# Fitting a nanobody to limonene-1,2-epoxide hydrolase

This site on limonene-1,2-epoxide hydrolase, from Actinomycetota, mixes aromatic and aliphatic side chains with polar groups and exposed backbone. A nanobody has to cover the greasy parts while replacing the hydrogen bonds to water that the polar parts give up. All structures and effects on binding here are plausible computed estimates, and none has been measured.

Target sequence: MASASDNEQLVRDMLSAWERRDSRFILEHLTEDAVYHAVPLRPVIGKAALTPWVTSFEDVAPGRLEVRNQVAGGDVVMNERTDHITIEGTEVSLAICAVFEIEEGRIRAWREYFDLAGLRASLP

Starting nanobody: EVQLVESGGGLVQAGESLRLSCAASGSLDNIDFMGWYRQPPGKQREGVAAIAFGITEGYAESVKGRFAISKANAKNTVYLQMNSLRPEDTAVYYCKVIEGANDYWGQGTQVTVSS

The predicted pose of the binder on its target:
């Protein structure tokens, strides 16, 4: 049984894997029914649907992820991040709050909350 | 069936610009990824630029600052603006689109940059 400390480390390792474009690590640590949901957008349901776009980042950098705070309790991890990304040609710092639900060392749900409308309104 | 058609390739001199277009035909309701890849002569295909979820742009280090990816919201079309072209940018350029578990590739458009 994975501890909250193990779950916290898994999330840190997953974020590091995203920055390193380590698609194998990412896919190995998702459940088959995993859901990724950038909440202002449509969810991506299932590892089969996630696999093509996870592997598409192997060649292009998705940005830098800066964790500000992270807490874990039971099978849930939450973090507050600043993601350094490019949107419509502009480099921005996007404030994100994320929730990860973990099942036996694998992420079953990855939700990201952010203000997409506000971000778009602030672009030049 | 979804089909992707690239256009805008050609022969140019170093320092010049080109704009590639990729139009998707068919029904694409929810595009998770739009991107450009290239295959230089005698080399493997490599990623150039992408937009994830219609929002986040990523670039290969070799093109960062010179190339810009964008999309046309109403047209299922992705563009690649290529500025300050160099001979090493010579390649067949391919468009890729992902919807769910499906990825789609275009047939490619040749870009040749002469010195």
């Amino acid at each position: 049984m994975a501890s909250a400390s193990d779950n916290e480390q898994l999330v840190r390792d997953m974020l590091s894997a995203w920055e390193r474009r380590d698609s194998r690590f990412i896919l190995e640590h998702l459940t088959e029914d995993a859901v990724y949901h950038a909440v202002p957008l449509r969810p991506v349901i299932g590892k089969a649907a996630l696999t093509p776009w996870v592997t598409s980042f192997e060649d292009v950098a998705p940005g830098r992820l800066e964790v500000r705070n992270q807490v874990a309790g039971g099978d849930v991890v939450m973090n507050e991040r600043t993601d350094h990304i490019t949107i419509e040609g502009t480099e921005v710092s996007l404030a994100i709050c994320a929730v990860f639900e973990i099942e036996e060392g694998r992420i079953r749900a990855w939700r990201e909350y952010f203000d997409l409308a506000g971000l778009r309104a602030s672009l030049p | 069936e979804v089909q992707l058609v690239e256009s805008g390739g050609g022969l140019v001199q170093a320092g010049e610009s080109l704009r590639l277009s990729c139009a998707a035909s068919g029904s694409l309701d929810n595009i998770d990824f739009m991107g450009w890849y290239r295959q230089p002569p005698g080399k493997q295909r490599e990623g150039v630029a992408a937009i994830a979820f219609g929002i986040t742009e990523g670039y290969a280090e070799s093109v960062k600052g010179r190339f810009a990816i964008s999309k046309a919201n109403a047209k299922n079309t992705v563009y690649l603006q290529m500025n300050s072209l160099r001979p090493e940018d010579t390649a067949v350029y391919y468009c890729k689109v992902i919807e769910g578990a499906n990825d789609y590739w275009g047939q490619g458009t040749q870009v040749t940059v002469s010195s």

Numbering is sequential along each chain rather than by an antibody scheme. Mutations are always in the binder, and each step is compared with the parent sequence, the best design so far.

Initially, the binder's CDR2 rests against the target's Leu41, Trp53 and Ile87 and pairs with its backbone at Thr86. CDR1, CDR3 and framework Tyr37 meet the target helix carrying Pro52 and Ser56.

## 1. Positions 55 and 100

Ile55Thr with Gly100Ser is predicted to be very harmful. In CDR2, Ile55 lies against the target's Leu41, Ile87 and Leu116, whereas Gly100 in CDR3 only grazes the surface. The variant has no reliably modelled pose. A small polar residue probably suits that greasy patch poorly, though the serine may contribute.

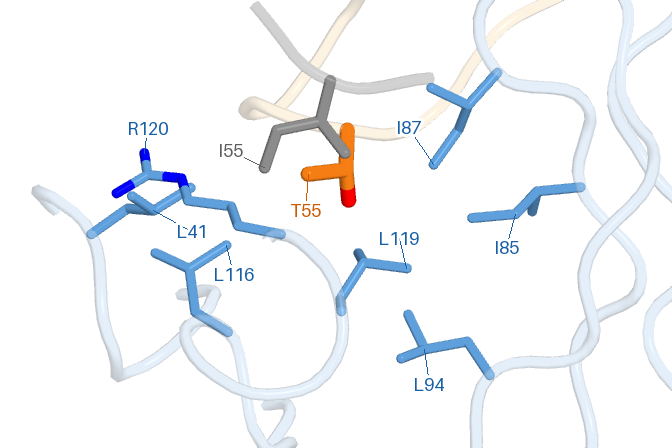
Ile55Thr near target Leu41, Ile87 and Leu116, with the old side chain gray, the new one orange and target residues blue. Here and below, any dashes link polar atoms that lie close in one sampled model; the text goes by what most predictions agree on, which may be fewer bonds.

## 2. Positions 57 and 101

With Glu57Asp and Ala101Lys, the modelled interface deteriorates sharply. Asp57 keeps the hydrogen bonds to the target backbone at Thr86, Glu88 and Gly89, but leans on Ile87 instead of Glu88. In CDR3, Lys101 settles against target Ala48 and Ala49. These modest shifts do not explain so large a loss.

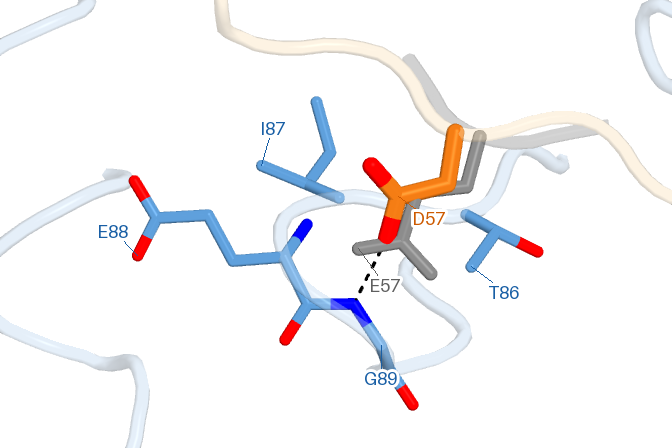
Glu57Asp beside target Thr86, Ile87, Glu88 and Gly89.

## 3. Positions 53 and 55

Phe53Leu and Ile55Leu give a better predicted binder, which becomes the parent sequence. Leu53 gives up target Val44 but holds Tyr36, Leu41 and Trp53, while Leu55 adds target Phe114 to its existing partners. The backbone of binder Asp32 also gains a hydrogen bond to target Trp53. Both positions stay hydrophobic, so better shape matching is the likely benefit.

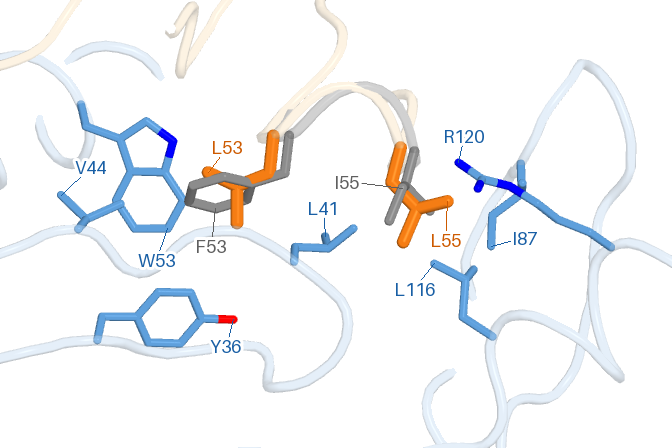
Phe53Leu and Ile55Leu among target Tyr36, Leu41, Trp53, Ile87 and Leu116.

## 4. Positions 57, 58 and 98

Glu57His, Gly58Tyr and Ile98Phe are expected to hurt badly. No dependable pose emerges. The mutations remove the carboxylate that bonds to the target's Glu88–Gly89 backbone and add rings where binder Gly58 skims target Val60 and binder Ile98 meets target Pro52. Lost bonding or crowding could each be responsible.

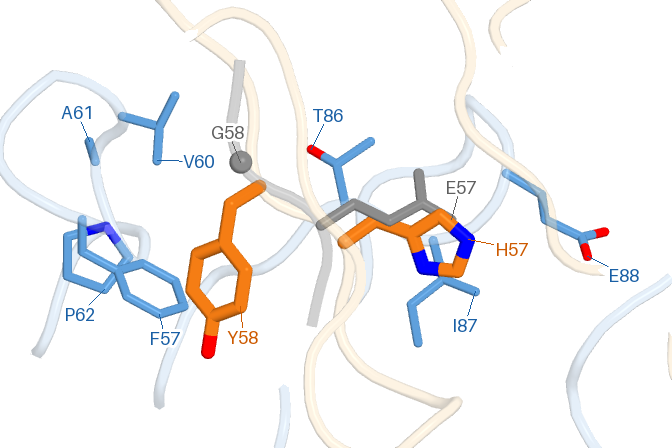
Glu57His and Gly58Tyr near target Val60, Ala61, Thr86 and Glu88.

## 5. Positions 56, 58 and 101

The predicted effect of Thr56Lys, Gly58Ser and Ala101Val is strongly negative. Lys56 retains target Ile85 but loses Pro62, Ser58 meets target Val60, and Val101 stays on target Ala48. Elsewhere, binder Leu53 leaves target Leu41, and binder Gly47 loses its backbone bond to target Asp59. A long, charged residue beside Ile85 may unsettle CDR2, but its role is not isolated.

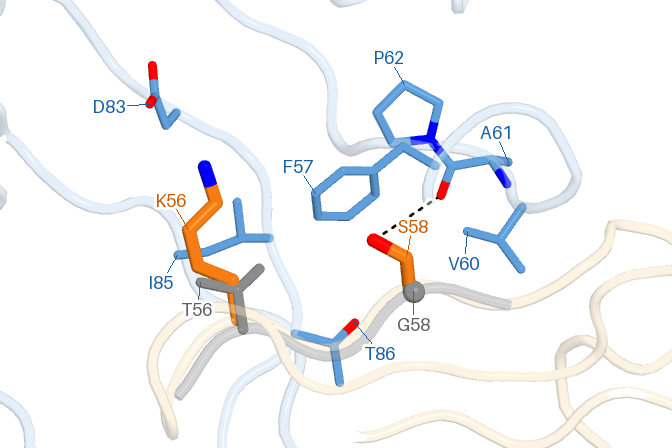
Thr56Lys and Gly58Ser near target Val60, Pro62 and Ile85.

## 6. Positions 33 and 56

The modelled interface improves with Phe33Leu and Thr56Val, and both are carried forward. In CDR1, Leu33 keeps the target's Ser56 and Phe57 and also reaches Trp53. Val56 loses target Pro62 but stays on Ile85. Exchanging threonine's hydroxyl for a methyl plausibly suits that nonpolar neighbor, although either mutation could supply the gain.

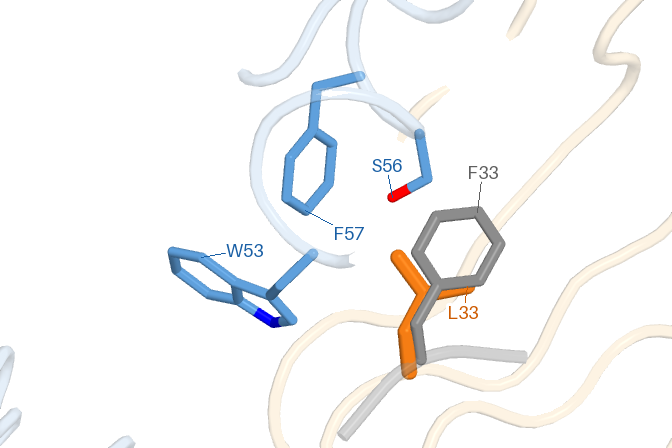
Phe33Leu beside target Trp53, Ser56 and Phe57.

## 7. Positions 33, 100 and 101

Leu33Tyr, Gly100Ala and Ala101Arg make a poorer predicted binder. Tyr33 gains a hydrogen bond to the backbone of target Ser56 but leaves Trp53 and Phe57, and binder Leu55 loses target Leu41. Ala100 remains peripheral, while Arg101 lies on target Ala48 and Ala49. The new bond may not repay the lost hydrophobic packing.

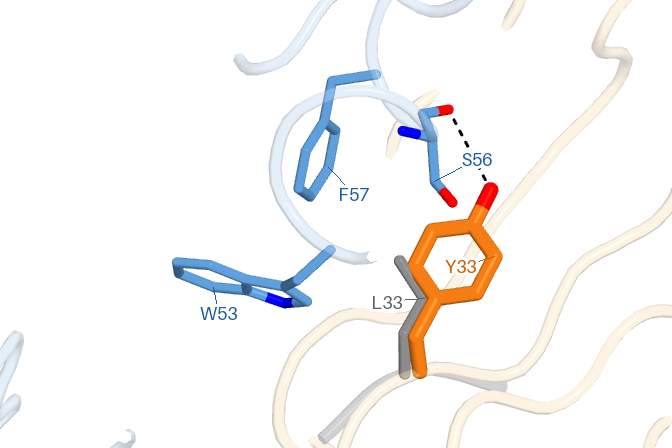
Leu33Tyr beside target Trp53, Ser56 and Phe57.

## 8. Positions 98 and 101

Ile98Val with Ala101Pro is predicted to be harmless but brings no gain, so the parent sequence stays. Val98 still rests on target Pro52, and Pro101 on target Ala48. Compact nonpolar side chains appear sufficient for these CDR3 contacts.

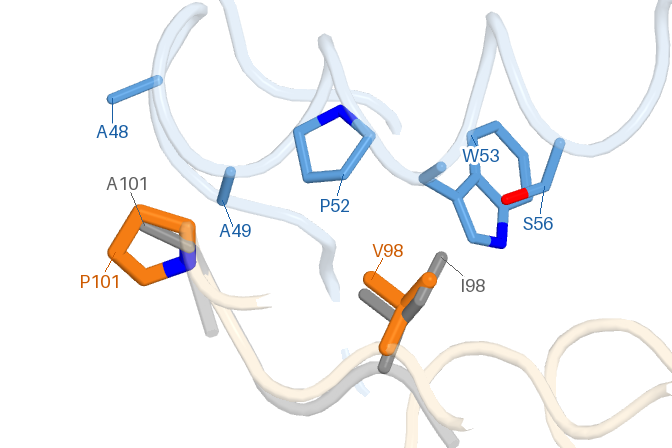
Ile98Val and Ala101Pro near target Ala48, Ala49 and Pro52.

## 9. Positions 33, 53 and 55

Leu33Phe, Leu53Phe and Leu55Ile, all returns to starting residues, are expected to hurt. Phe33 keeps the same partners and Phe53 regains target Val44, but Ile55 loses target Ile87 and Phe114. Binder Tyr59 also loses its backbone pairing with target Ala61. This supports the leucines as a group, perhaps because they seat CDR2 better.

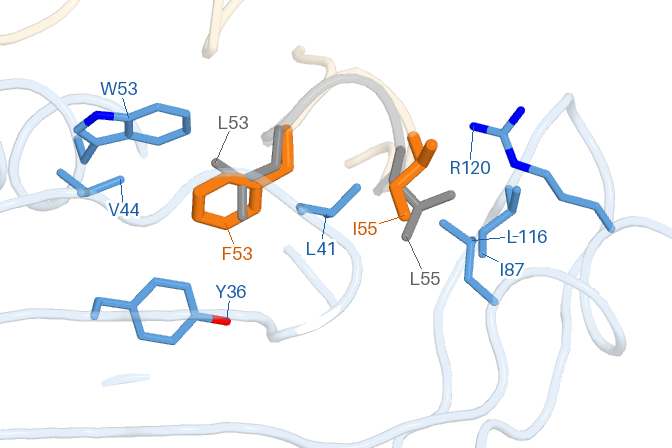
Leu53Phe and Leu55Ile among target Leu41, Val44, Trp53 and Ile87.

## 10. Positions 32, 58 and 103

Asp32Asn, Gly58Ala and Asp103Glu are predicted to be helpful, and all enter the parent sequence. Asn32 keeps its backbone bond to target Trp53 and now packs against that residue and Val44, though binder Leu33 loses touch with the tryptophan. Ala58 rests on target Val60 and Pro62, while Glu103 stays peripheral. Removing a charge beside nonpolar residues and filling a small gap are both plausible benefits.

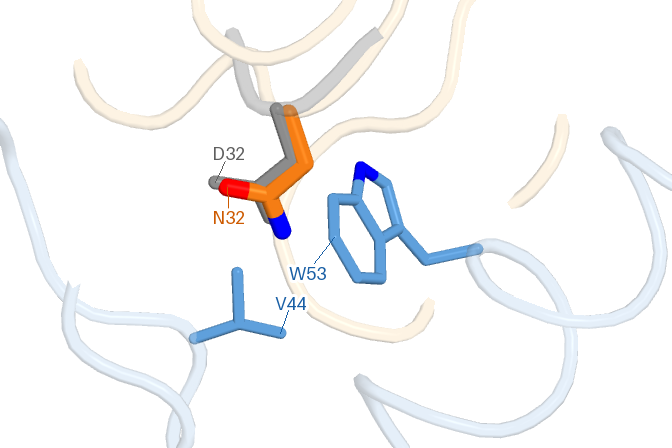
Asp32Asn beside target Val44 and Trp53.

## 11. Positions 29 and 101

For Asp29Arg with Ala101Pro, the predicted effect is neutral, and neither is kept. Asp29 in CDR1 only brushes target Arg42, and Arg29 finds no lasting partner. Pro101 keeps target Ala48 but loses Ala49. These edge contacts seem to contribute little.

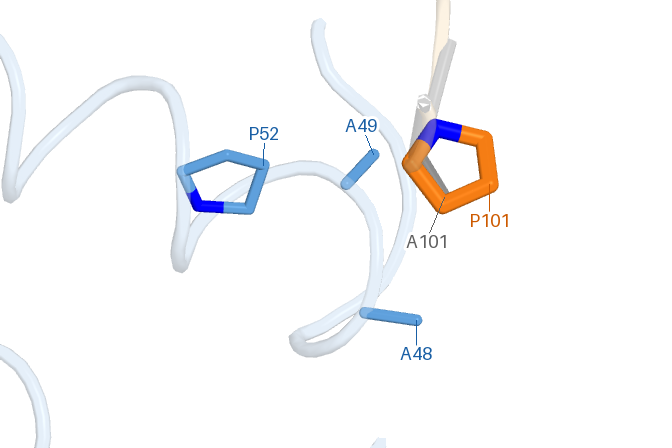
Ala101Pro near target Ala48, Ala49 and Pro52.

## 12. Positions 52 and 96

Ala52Trp and Lys96Ser produce a much poorer predicted binder. The nanobody adopts a different pose, with its Trp52 against target Trp53 instead of Phe57. Ser96 loses the lysine's hydrogen bond to target Ser56. The indole may be too large for alanine's space, and the serine too short to reach its partner.

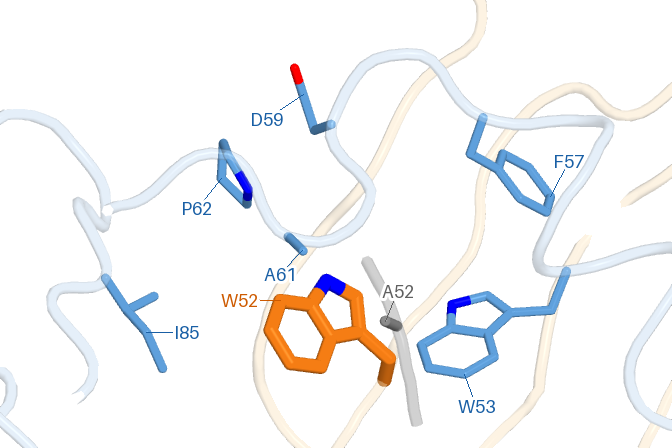
Ala52Trp near target Trp53, Phe57 and Pro62.

## 13. Positions 30 and 55

The modelled interface deteriorates with Asn30Glu and Leu55Tyr. Glu30 packs against target Arg42, and Tyr55 keeps all of leucine's partners. However, binder Leu53 loses target Leu41, and binder Ala101 loses target Ala48. The larger ring may displace its neighbors, though the glutamate cannot be excluded.

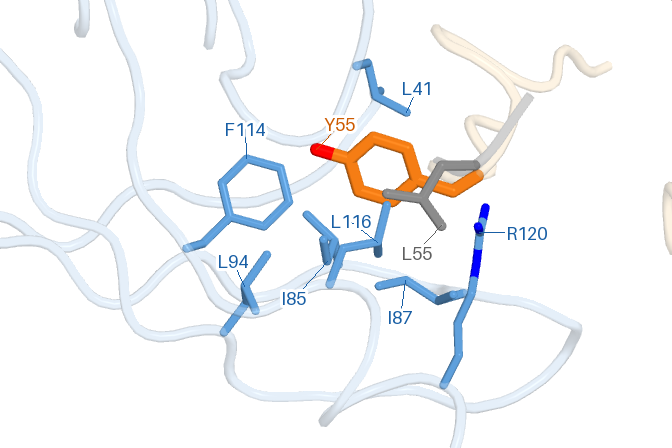
Leu55Tyr among target Leu41, Ile87, Phe114 and Leu116.

## 14. Positions 33 and 57

Leu33Gly with Glu57Ile is predicted to be severely harmful. Gly33 gives up packing on target Ser56 and Phe57. Ile57 preserves backbone pairing with target Thr86, but its hydrocarbon side chain cannot bond to the backbone of Glu88 and Gly89. Binder Asn32 also loses its bond to target Trp53. Both loops probably lose useful support.

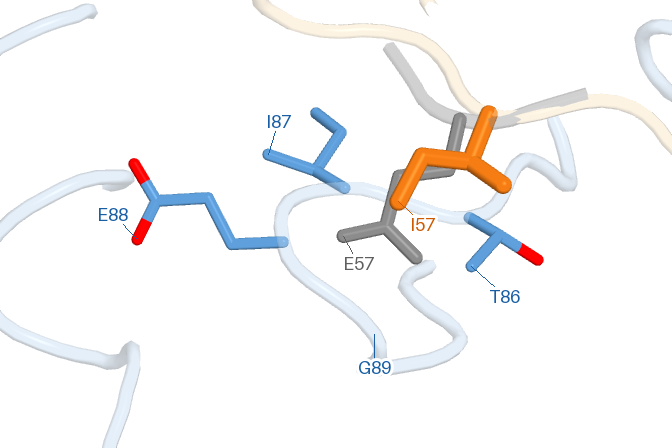
Glu57Ile beside target Thr86, Glu88 and Gly89.

## 15. Positions 30 and 96

Asn30Trp and Lys96Leu have a negative predicted effect. Trp30 lies against target Arg42, which gains a salt bridge with binder Asp29. Leu96 trades the hydrogen bond to target Ser56 for packing on Phe57, a contact that binder Ala52 loses. As in step 12, the result suggests that lysine's polar tip is useful, but neither step tests it alone.

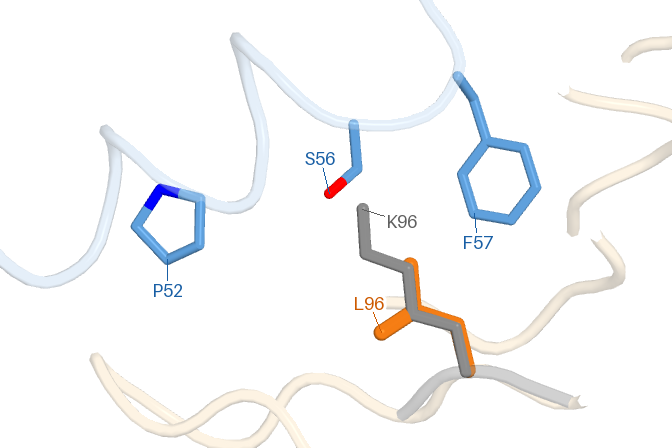
Lys96Leu near target Pro52, Ser56 and Phe57.

## 16. Positions 32 and 59

Asn32Val and Tyr59Arg are expected to hurt. Val32 still packs against target Val44 and Trp53 but loses the backbone bond to the tryptophan. Arg59 no longer pairs with the backbone of target Ala61. Since these bonds use the binder's main chain, the new side chains presumably disturb them by shifting the loops.

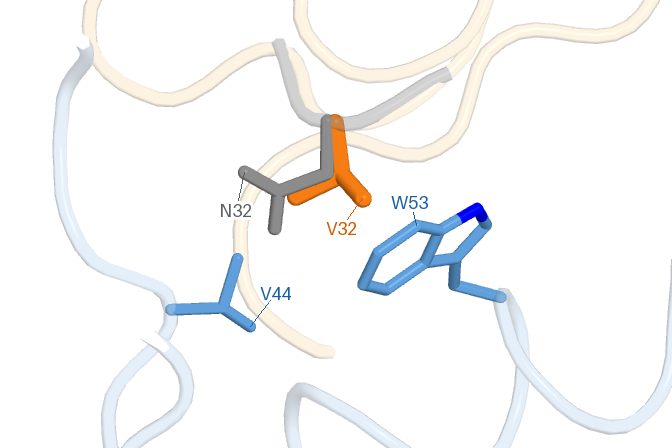
Asn32Val beside target Val44 and Trp53.

## 17. Positions 32 and 101

Asn32Phe with Ala101Leu yields a poorer predicted binder. Phe32 retains the packing on target Val44 and Trp53 as well as the backbone bond, and Leu101 stays on target Ala48 and Ala49. The contacts leave the decline unexplained, and the added bulk wins no new partners.

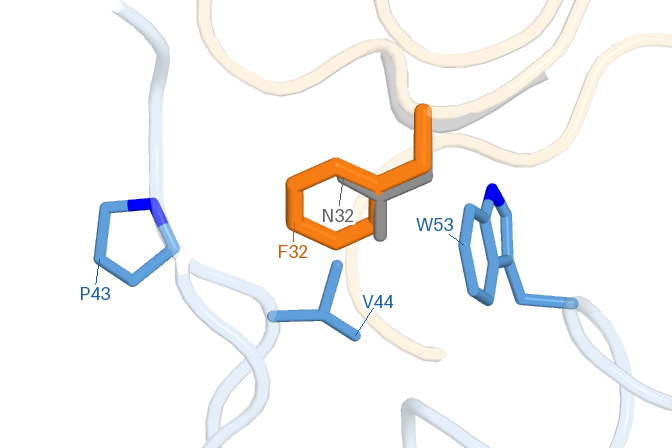
Asn32Phe near target Pro43, Val44 and Trp53.

## 18. Positions 53, 55 and 59

With Leu53Met, Leu55Gln and Tyr59Phe, the modelled interface deteriorates greatly. Met53 leaves target Tyr36 and picks up Arg42 and Val44. Gln55 bonds to target Arg120 but loses Ile87 and Phe114, while Phe59 preserves backbone pairing with target Ala61. Echoing step 1, a polar residue at 55 seems a poor match, even with a hydrogen bond available.

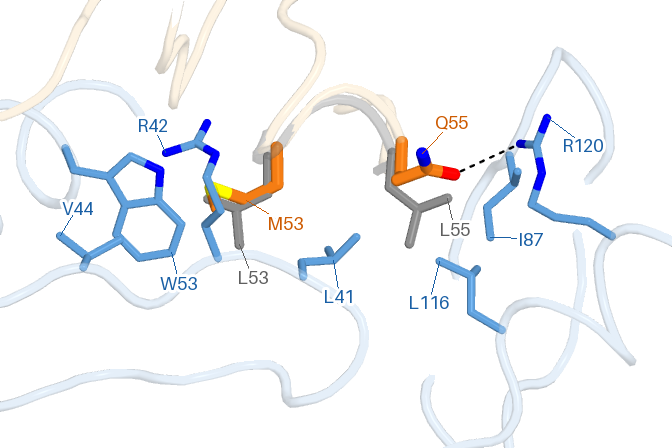
Leu53Met and Leu55Gln among target Leu41, Trp53, Ile87 and Arg120.

## What the target asks of a binder

The best design is the parent sequence from step 10, a far better predicted binder than the start, with a confidently modelled interface. It carries Asp32Asn, Phe33Leu, Phe53Leu, Ile55Leu, Thr56Val, Gly58Ala and Asp103Glu.

Final nanobody: EVQLVESGGGLVQAGESLRLSCAASGSLDNINLMGWYRQPPGKQREGVAAIALGLVEAYAESVKGRFAISKANAKNTVYLQMNSLRPEDTAVYYCKVIEGANEYWGQGTQVTVSS

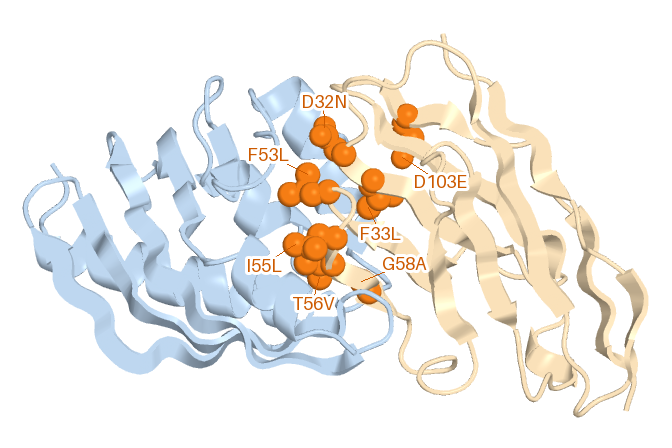
The final complex, with the target pale blue, the binder pale orange and side chains that differ from the start as orange spheres.

Because mutations come in groups, individual preferences remain inferences. The predictions favor moderately sized aliphatic side chains at the center. Binder Leu53 covers target Tyr36, Leu41 and Trp53, and binder Leu55 covers target Leu41, Ile87, Phe114 and Leu116. Binder Leu33 meets target Ser56 and Phe57, and binder Val56 meets target Ile85. Alanine fits at binder positions 52 and 58, against target Phe57 and Val60 respectively.

Around this packing, the predictions favor keeping the polar anchors. Binder Glu57 bonds to the target backbone at Thr86, Glu88 and Gly89, and binder Lys96 and Tyr37 bond to target Ser56. Backbone bonds from binder Asn32, Gly47 and Tyr59 reach target Trp53, Asp59 and Ala61 respectively. Compact nonpolar residues suffice at binder positions 98 and 101.

The changes to avoid, judging by the poorer predicted binders that contain them, are polar residues at binder position 55, large rings at 32, 33, 52 or 58, and replacement of Glu57 or Lys96. In these models, a new hydrogen bond or salt bridge does not make up for disturbing the central packing.